Substitutions in a minibinder against an Arthrobacter DUF1036 protein

The target, a DUF1036 domain-containing protein from Arthrobacter: MEIRFRNNTASTASVAVMFYSPDGCAHDGQWGTRGWWVIGPGGTAHVLNTGNRYFCFYAETTDGTVWAGEFGPIYIYAGAFDSCLLIGSTAAIGKVGTRRVDTRGNDTIVNLNR

The starting binder, 78 residues long: DLRIYRRFFDEIERFATTEEQRRAVRRLRRQNPGQFARATRLEQVAMLFRLARALGRQLGGNPEMAARAARIIRELEQ

This is the structural model for those sequences.
């Protein structure tokens, strides 16, 4: 399944994902973490391909809007990252909760609306 | 190019008044210069936004510092 994010806001959006990775993160919680896809106003990005029914995301805009939830939390960084759920680092700038998405087995577009 | 990255940190470190705060600024300054130099303008804006938020937490939520950081980020975005 292909996962895309559309930024329907007037500000720059940044997206991070928590995705099922049982082989890549076998010893570190079986979920991967990746960021950032930086998407200008009105833009779209192909963020993830996943075979799993669920994935989770965190998003923020430069005007202060946040999409978060109860899953994770995941470590985030100022710059790009590609890691696993249970791997922490002194380089992290914080931890954030993620929002679960049920793809229902379909290609999915997540719309970031204000 | 690192000129805006250096300016951002040079201006923000003036708000660090304790040794612990100065160490926090130095730690964040060291982590990302290569990524910043290679990033697109939009990515640079987003990076500075996240750094400003992290620095705000480390330096105790100073509104003058927040305003200074926001000005630099806005200038880069233009």
């Amino acid at each position: 399944m292909e996962i895309r994010f559309r930024n329907n806001t007037a500000s720059t959006a940044s997206v991070a994902v928590m995705f099922y990775s049982p082989d890549g993160c076998a010893h570190d919680g079986q979920w991967g973490t990746r960021g950032w896809w930086v998407i200008g106003p009105g833009g779209t990005a192909h963020v993830l391909n996943t075979g799993n029914r669920y994935f989770c995301f965190y998003a923020e805009t430069t005007d202060g809007t946040v999409w978060a939830g109860e899953f994770g939390p995941i470590y985030i960084y100022a710059g790009a990252f590609d890691s696993c759920l249970l791997i922490g680092s002194t380089a992290a700038i914080g931890k954030v909760g993620t929002r679960r998405v049920d793809t229902r087995g379909n290609d999915t577009i997540v719309n970031l609306n204000r | 190019d690192l000129r805006i990255y250096r300016r951002f940190f040079d201006e923000i470190e003036r708000f660090a008044t304790t040794e612990e705060q100065r160490r926090a600024v130095r730690r964040l300054r060291r982590q990302n210069p290569g990524q910043f130099a290679r990033a697109t303008r939009l990515e640079q804006v987003a990076m500075l936004f996240r750094l400003a938020r992290a620095l705000g937490r480390q330096l105790g939520g100073n509104p003058e510092m927040a305003a200074r950081a926001a000005r630099i980020i806005r200038e880069l975005e233009q």

The site spans target strands bearing S14, V38, E60, A80 and I93, and loops bearing T12, W36, T62, A78, G79, T90 and A91. The binder meets it with helices 2 and 3. All structures and changes in binding here are computed, with none measured. Each mutant is built on the reference, the best design so far, and compared with it.

The first mutant combines P33R, L42Q and F49Y. P33, in helix 2, has no steady target contact; in helix 3, L42 rests on the target's T12, and F49 on its E60 and T62. The variant is predicted to engage the target far less strongly than the reference. No reliable pose emerges, so the cause cannot be traced.

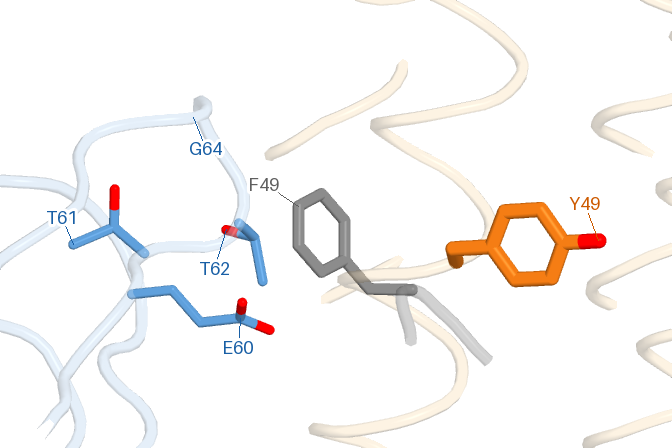
F49Y near target E60, T61, T62 and G64, with the old side chain gray, the new one orange and the target blue. Here and below, any dashes link polar atoms that lie close in one sampled model; the description keeps to bonds found in a majority of the models.

The next mutant pairs L42Q and F49Y with F36Y, at a helix 2 position without steady contact. Predicted binding deteriorates sharply, again without a dependable pose. Tyrosine's hydroxyl may fit poorly beside the target's E60 and T62, but F49Y has not been tested alone.

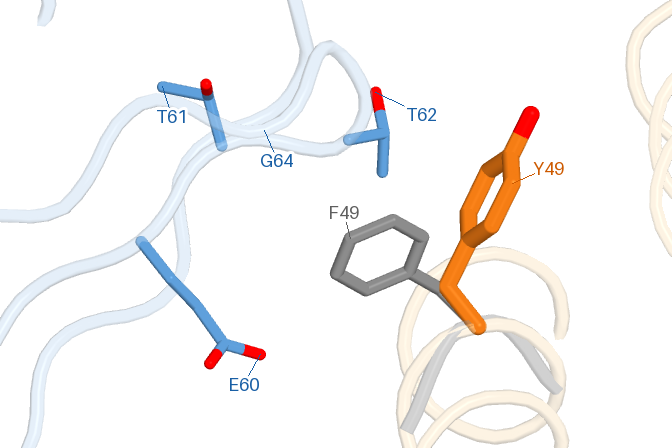
F49Y overlaid on the reference pose, near target E60, T61, T62 and G64.

In N32Y, L42H and L51F, the outgoing N32 grazes the target's A78 and G79, L42 lies on its T12, and L51 on its A78. The change greatly hurts modelled binding, leaving the binder's placement uncertain. Two new rings facing the small loop residues could crowd the interface.

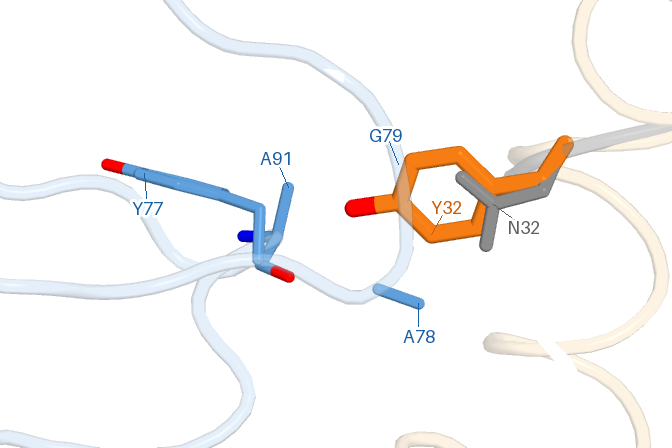
N32Y overlaid on the reference pose, near target Y77, A78, G79 and A91.

E43R, R50Q and R53N all fall in helix 3. E43 lies against the target's V38, and R50 and R53 form salt bridges with its E60. R50 also hydrogen-bonds to the target's S14 and A78 backbone and packs against its W36, E60, A78 and I93. Our model suggests that these substitutions severely hinder recognition. No credible pose remains, plausibly because neutral amides cannot balance E60's negative charge.

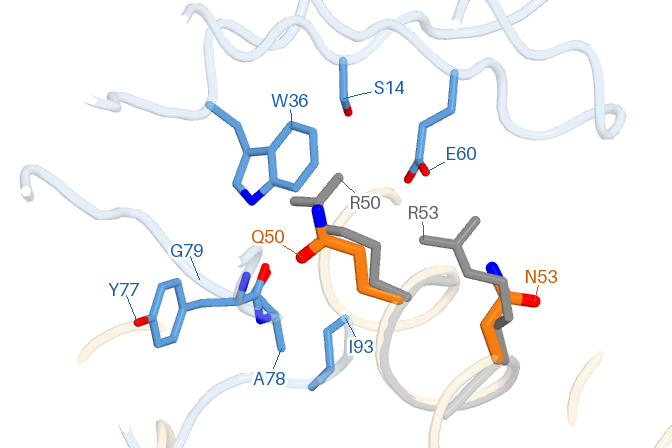
R50Q and R53N overlaid on the reference pose, near target S14, W36, E60, A78 and I93.

L42Y, R50K and R57I replace the leucine on the target's T12, the arginine between its S14 and E60, and an arginine hydrogen-bonded to its I93 backbone. This variant is expected to bind much more weakly, and its pose is unresolved. Lysine keeps the charge but lacks arginine's flat, multi-donor guanidinium group, which may matter, although the other substitutions could contribute.

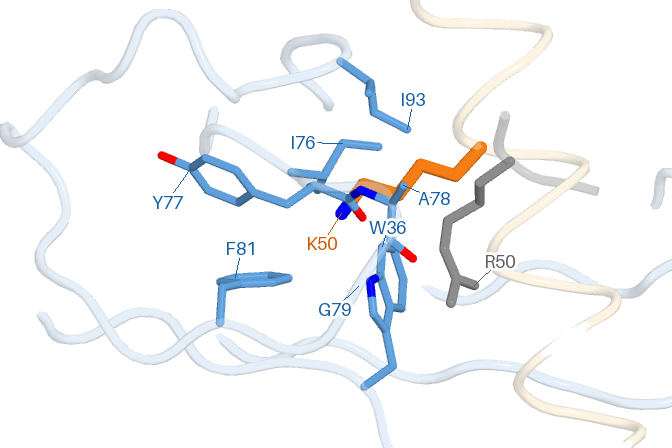
R50K overlaid on the reference pose, near target W36, I76, A78 and I93.

A46W, R50H and R53V alter an alanine on the target's V38 and both partners of its E60. Binding probably deteriorates by a wide margin. The model finds no convincing arrangement; lost charge pairing and tryptophan's bulk are both plausible causes.

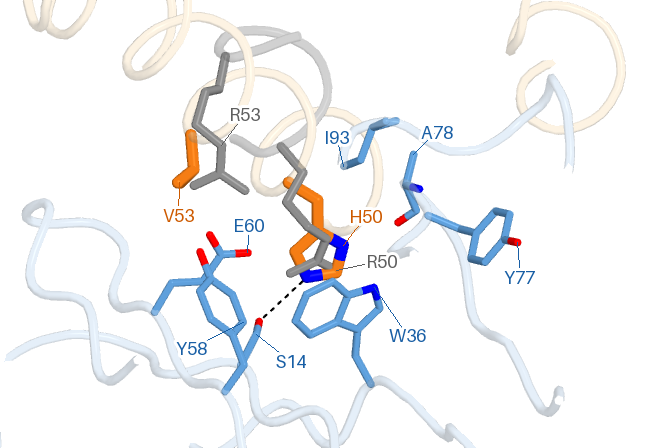
R50H and R53V near target S14, W36, Y58 and E60.

The next mutant is L42Q, G56Y and Q58Y, all in helix 3. L42 touches the target's T12, while G56 and Q58 have no steady partners. The change greatly helps predicted binding, and this mutant becomes the reference.

Q42 brushes the target's T12, V38, I39 and G40, the binder's Y58 grazes the target's A92 and I93, and Y56 makes no steady contact. Elsewhere, Q35 gains packing on the target's A80 and R50 loses packing on its A78. These modest shifts hardly explain the gain, though replacing glycine may steady the helix. Since Q42 is tolerated here, suspicion in the first two mutants shifts toward F49Y.

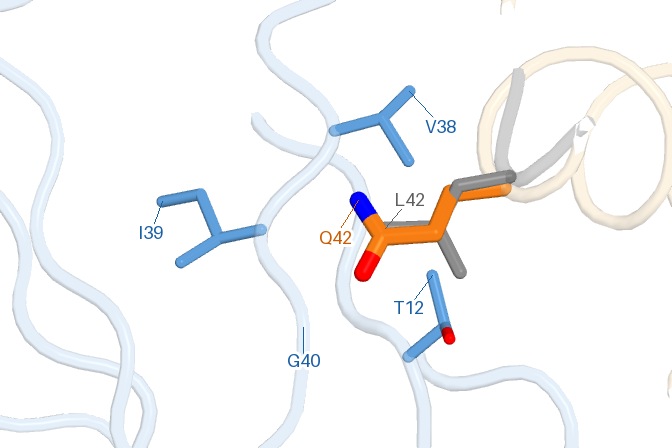
L42Q near target T12, V38, I39 and G40.

T17R in a loop, Q44R in helix 3 and R71E in helix 4 replace residues with no steady target contact. Our model suggests that recognition is essentially unaffected, and the reference stays. The new side chains also lack partners, which probably explains why their charges matter little.

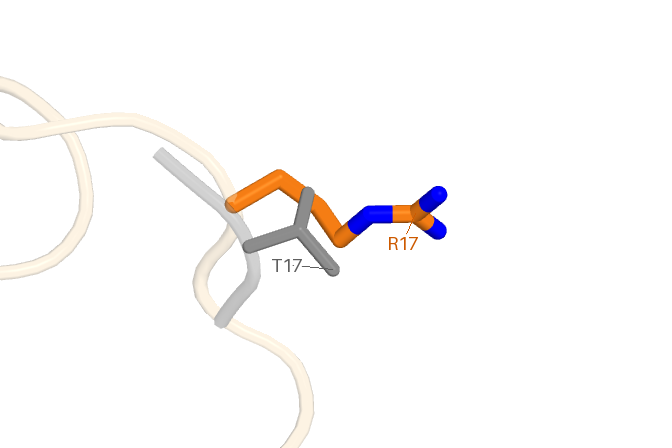
T17R, with no target residue close enough to draw.

E43V, R50G and R53N revisit the glutamate on the target's V38 and the arginines at its E60. The variant is predicted to engage the target far more weakly, with no trustworthy pose. Glycine removes every side-chain interaction at position 50 and may loosen the helix too.

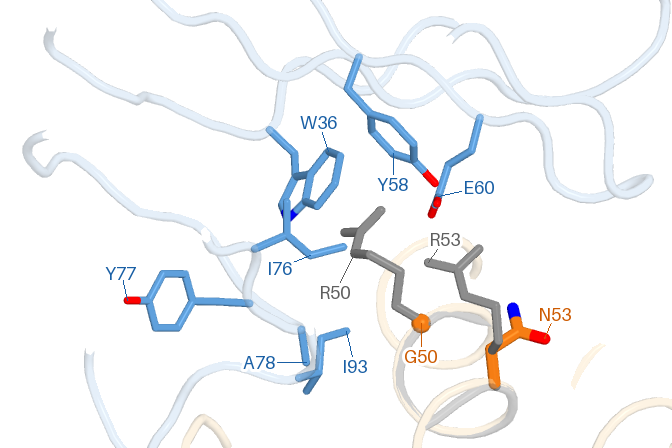
R50G and R53N overlaid on the reference pose, near target W36, Y58, E60 and I93.

Next come Q35L, Q42N and R57A. Q35, in helix 2, packs on the target's G79 and A80 and hydrogen-bonds to the A80 backbone; Q42 skims the patch around its V38, and R57 bonds to its I93 backbone. Computed binding deteriorates steeply.

L35 only grazes the target's G79, N42 grazes its T12 and V38, and A57 loses contact. F49 gains packing on the target's E60, but R50 loses its packing and salt bridge there, and R27 its bond to the T90 backbone. Leucine cannot replace glutamine's hydrogen bond, so the binder may shift as a whole.

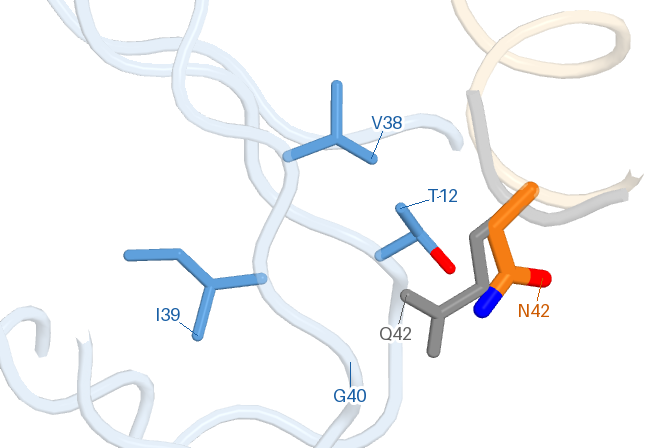
Q42N near target T12, V38, I39 and G40.

In T17R, Q31L and P33R, only Q31, in helix 2, starts with a steady contact, against the target's A91. The change clearly helps modelled binding, and all three substitutions enter the reference.

L31 keeps that contact, while R17 and R33 have none. R27 adds packing and another hydrogen bond at the target's T90, and R57 releases its I93 backbone. Leucine plausibly suits alanine's methyl group, and removing proline may regularize helix 2, but neither effect is isolated.

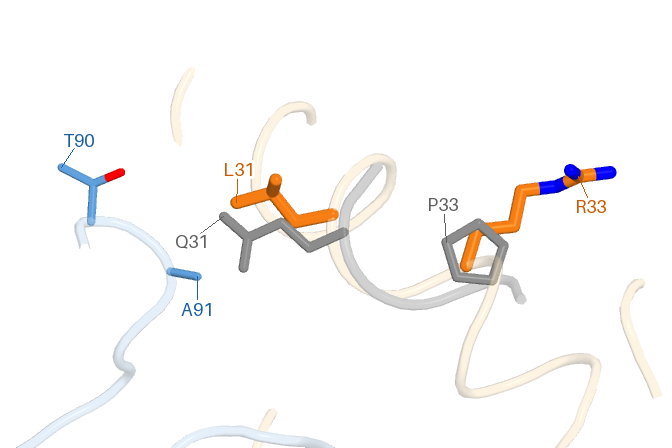
Q31L and P33R near target T90 and A91.

L28Q, V45I and R50W change two residues that lightly touch the target's I93 and T62, respectively, and the arginine spanning its S14, E60 and A78. Our model suggests that recognition is badly hindered, and it yields no firm pose. Tryptophan offers packing surface but no charge, a likely mismatch beside E60.

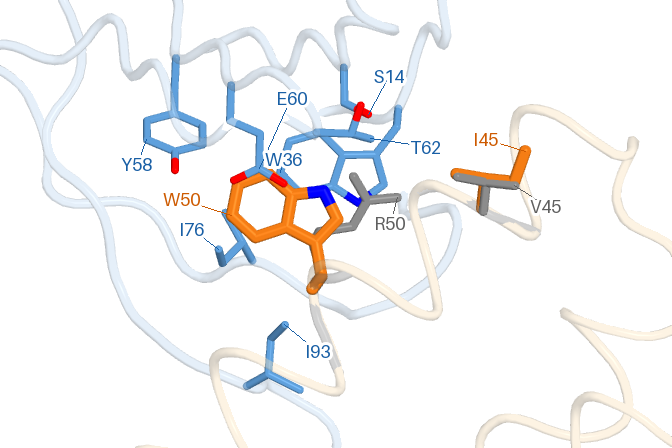
R50W and V45I overlaid on the reference pose, near target S14, W36, E60, T62 and I93.

L31Y, M47H and R53W replace the leucine on the target's A91, a methionine on its A78 and G79, and one partner of its E60. The variant is expected to bind far less strongly.

Y31 and H47 preserve the packing, H47 adds a bond to the target's G79 backbone, and R50 regains packing on its A78. However, W53 has no steady contact and R27 lets go of the target's T90. Those losses apparently outweigh the additions.

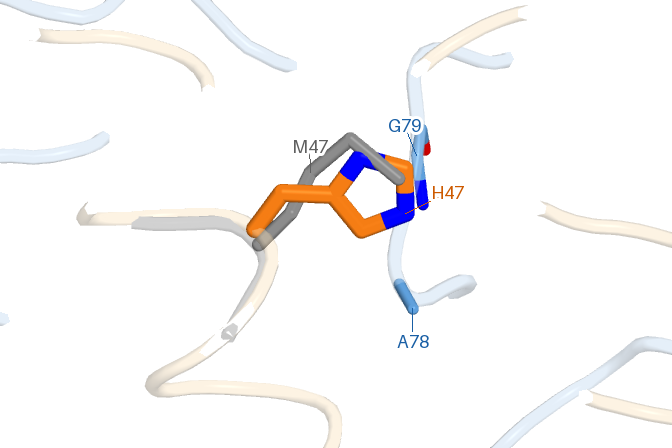
M47H near target A78 and G79.

R27Y, N32G and Q35E lie along helix 2. R27 bonds to and packs on the target's T90, N32 skims its A78 and G79, and Q35 holds its G79 and A80. Binding probably deteriorates by a clear margin.

Y27 keeps packing and a hydrogen bond at the target's T90 but loses the backbone bond. G32 loses contact, and E35 keeps its backbone bond but loses packing on the target's A80. L28 and F49 gain packing, yet M47 leaves the target's G79 and R50 loses its hold on E60. Changes in helix 2 thus seem to disturb helix 3.

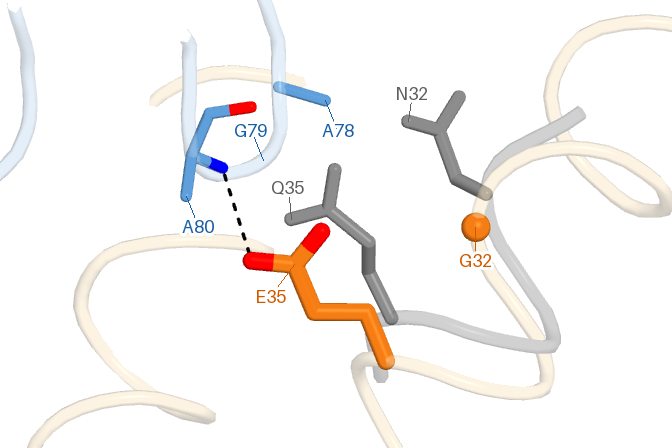
Q35E and N32G near target A78, G79 and A80.

In E43K, F49E and E77K, the original E43 rests on the target's V38 and F49 on its T62, which E77 of helix 4 just reaches. The change severely hurts predicted binding, and no pose is well supported. E49 would remove aromatic packing and might repel the target's E60.

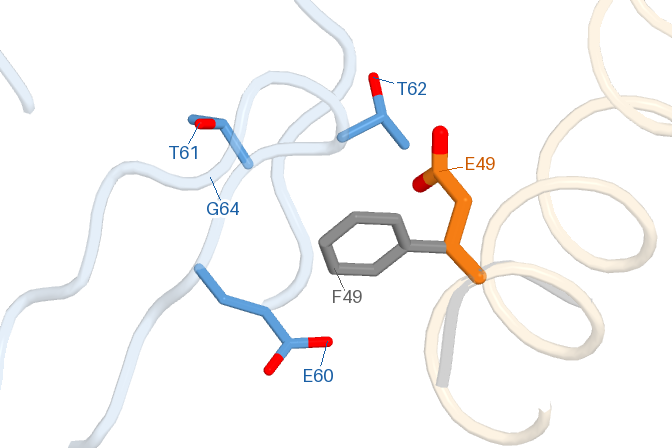
F49E overlaid on the reference pose, near target E60, T61, T62 and G64.

R27E, L31M and R53L change the residues holding the target's T90, A91 and E60, respectively. Our model suggests that they plainly hinder recognition. M31 still packs on A91, but E27 and L53 have no steady contacts, so the lost hydrogen bonds and salt bridge are the likely cost.

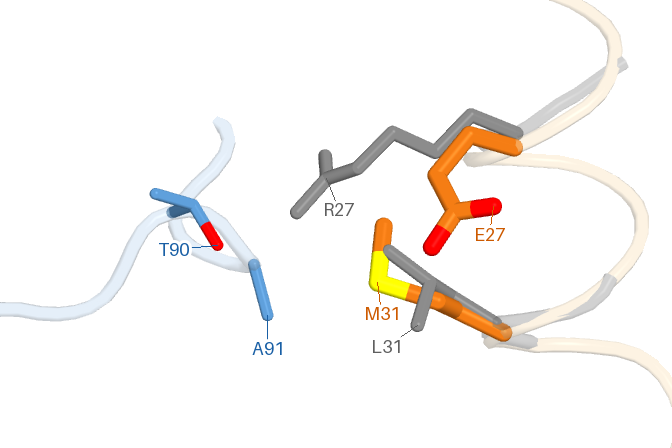
R27E and L31M near target T90 and A91.

The best design carries T17R, Q31L, P33R, L42Q, G56Y and Q58Y. It has a confidently modelled interface and is predicted to bind far better than the starting binder.

Its sequence: DLRIYRRFFDEIERFARTEEQRRAVRRLRRLNRGQFARATRQEQVAMLFRLARALYRYLGGNPEMAARAARIIRELEQ

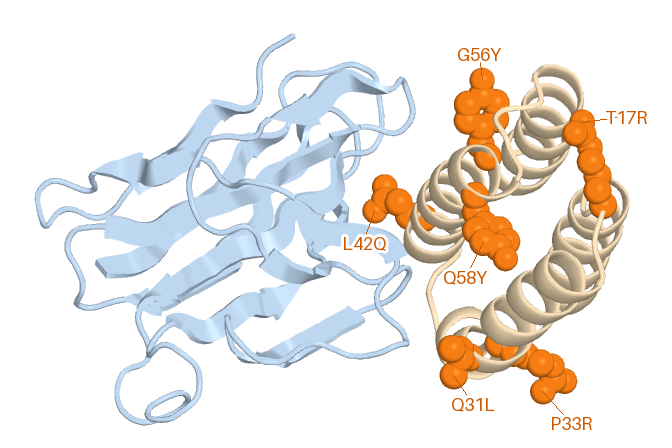
The final complex, with the target pale blue, the binder pale orange and side chains that differ from the start as orange spheres.

For this target, the predictions favor arginine at binder position 50, linking the target's S14, E60 and A78 backbone while packing on its W36 and I93. Every mutant replacing it loses a reliable pose, though each has other substitutions too. They also favor R53 as a second partner for the target's E60, R27 as a hydrogen-bond donor to its T90, and Q35 against its A80 backbone.

Around these polar anchors, the preferred packing comes from the binder's L31 on A91, Q42 on T12 and V38, E43 and A46 on V38, M47 and L51 on the A78 loop, F49 on T62, and A54 on I93. Y56, Y58 and R33 accompany predicted gains without close contacts to explain them. The predictions argue against removing positive charge near the target's E60 or T90 and, more tentatively, against tyrosine or glutamate at binder position 49 and new rings facing the target's V38 or A78.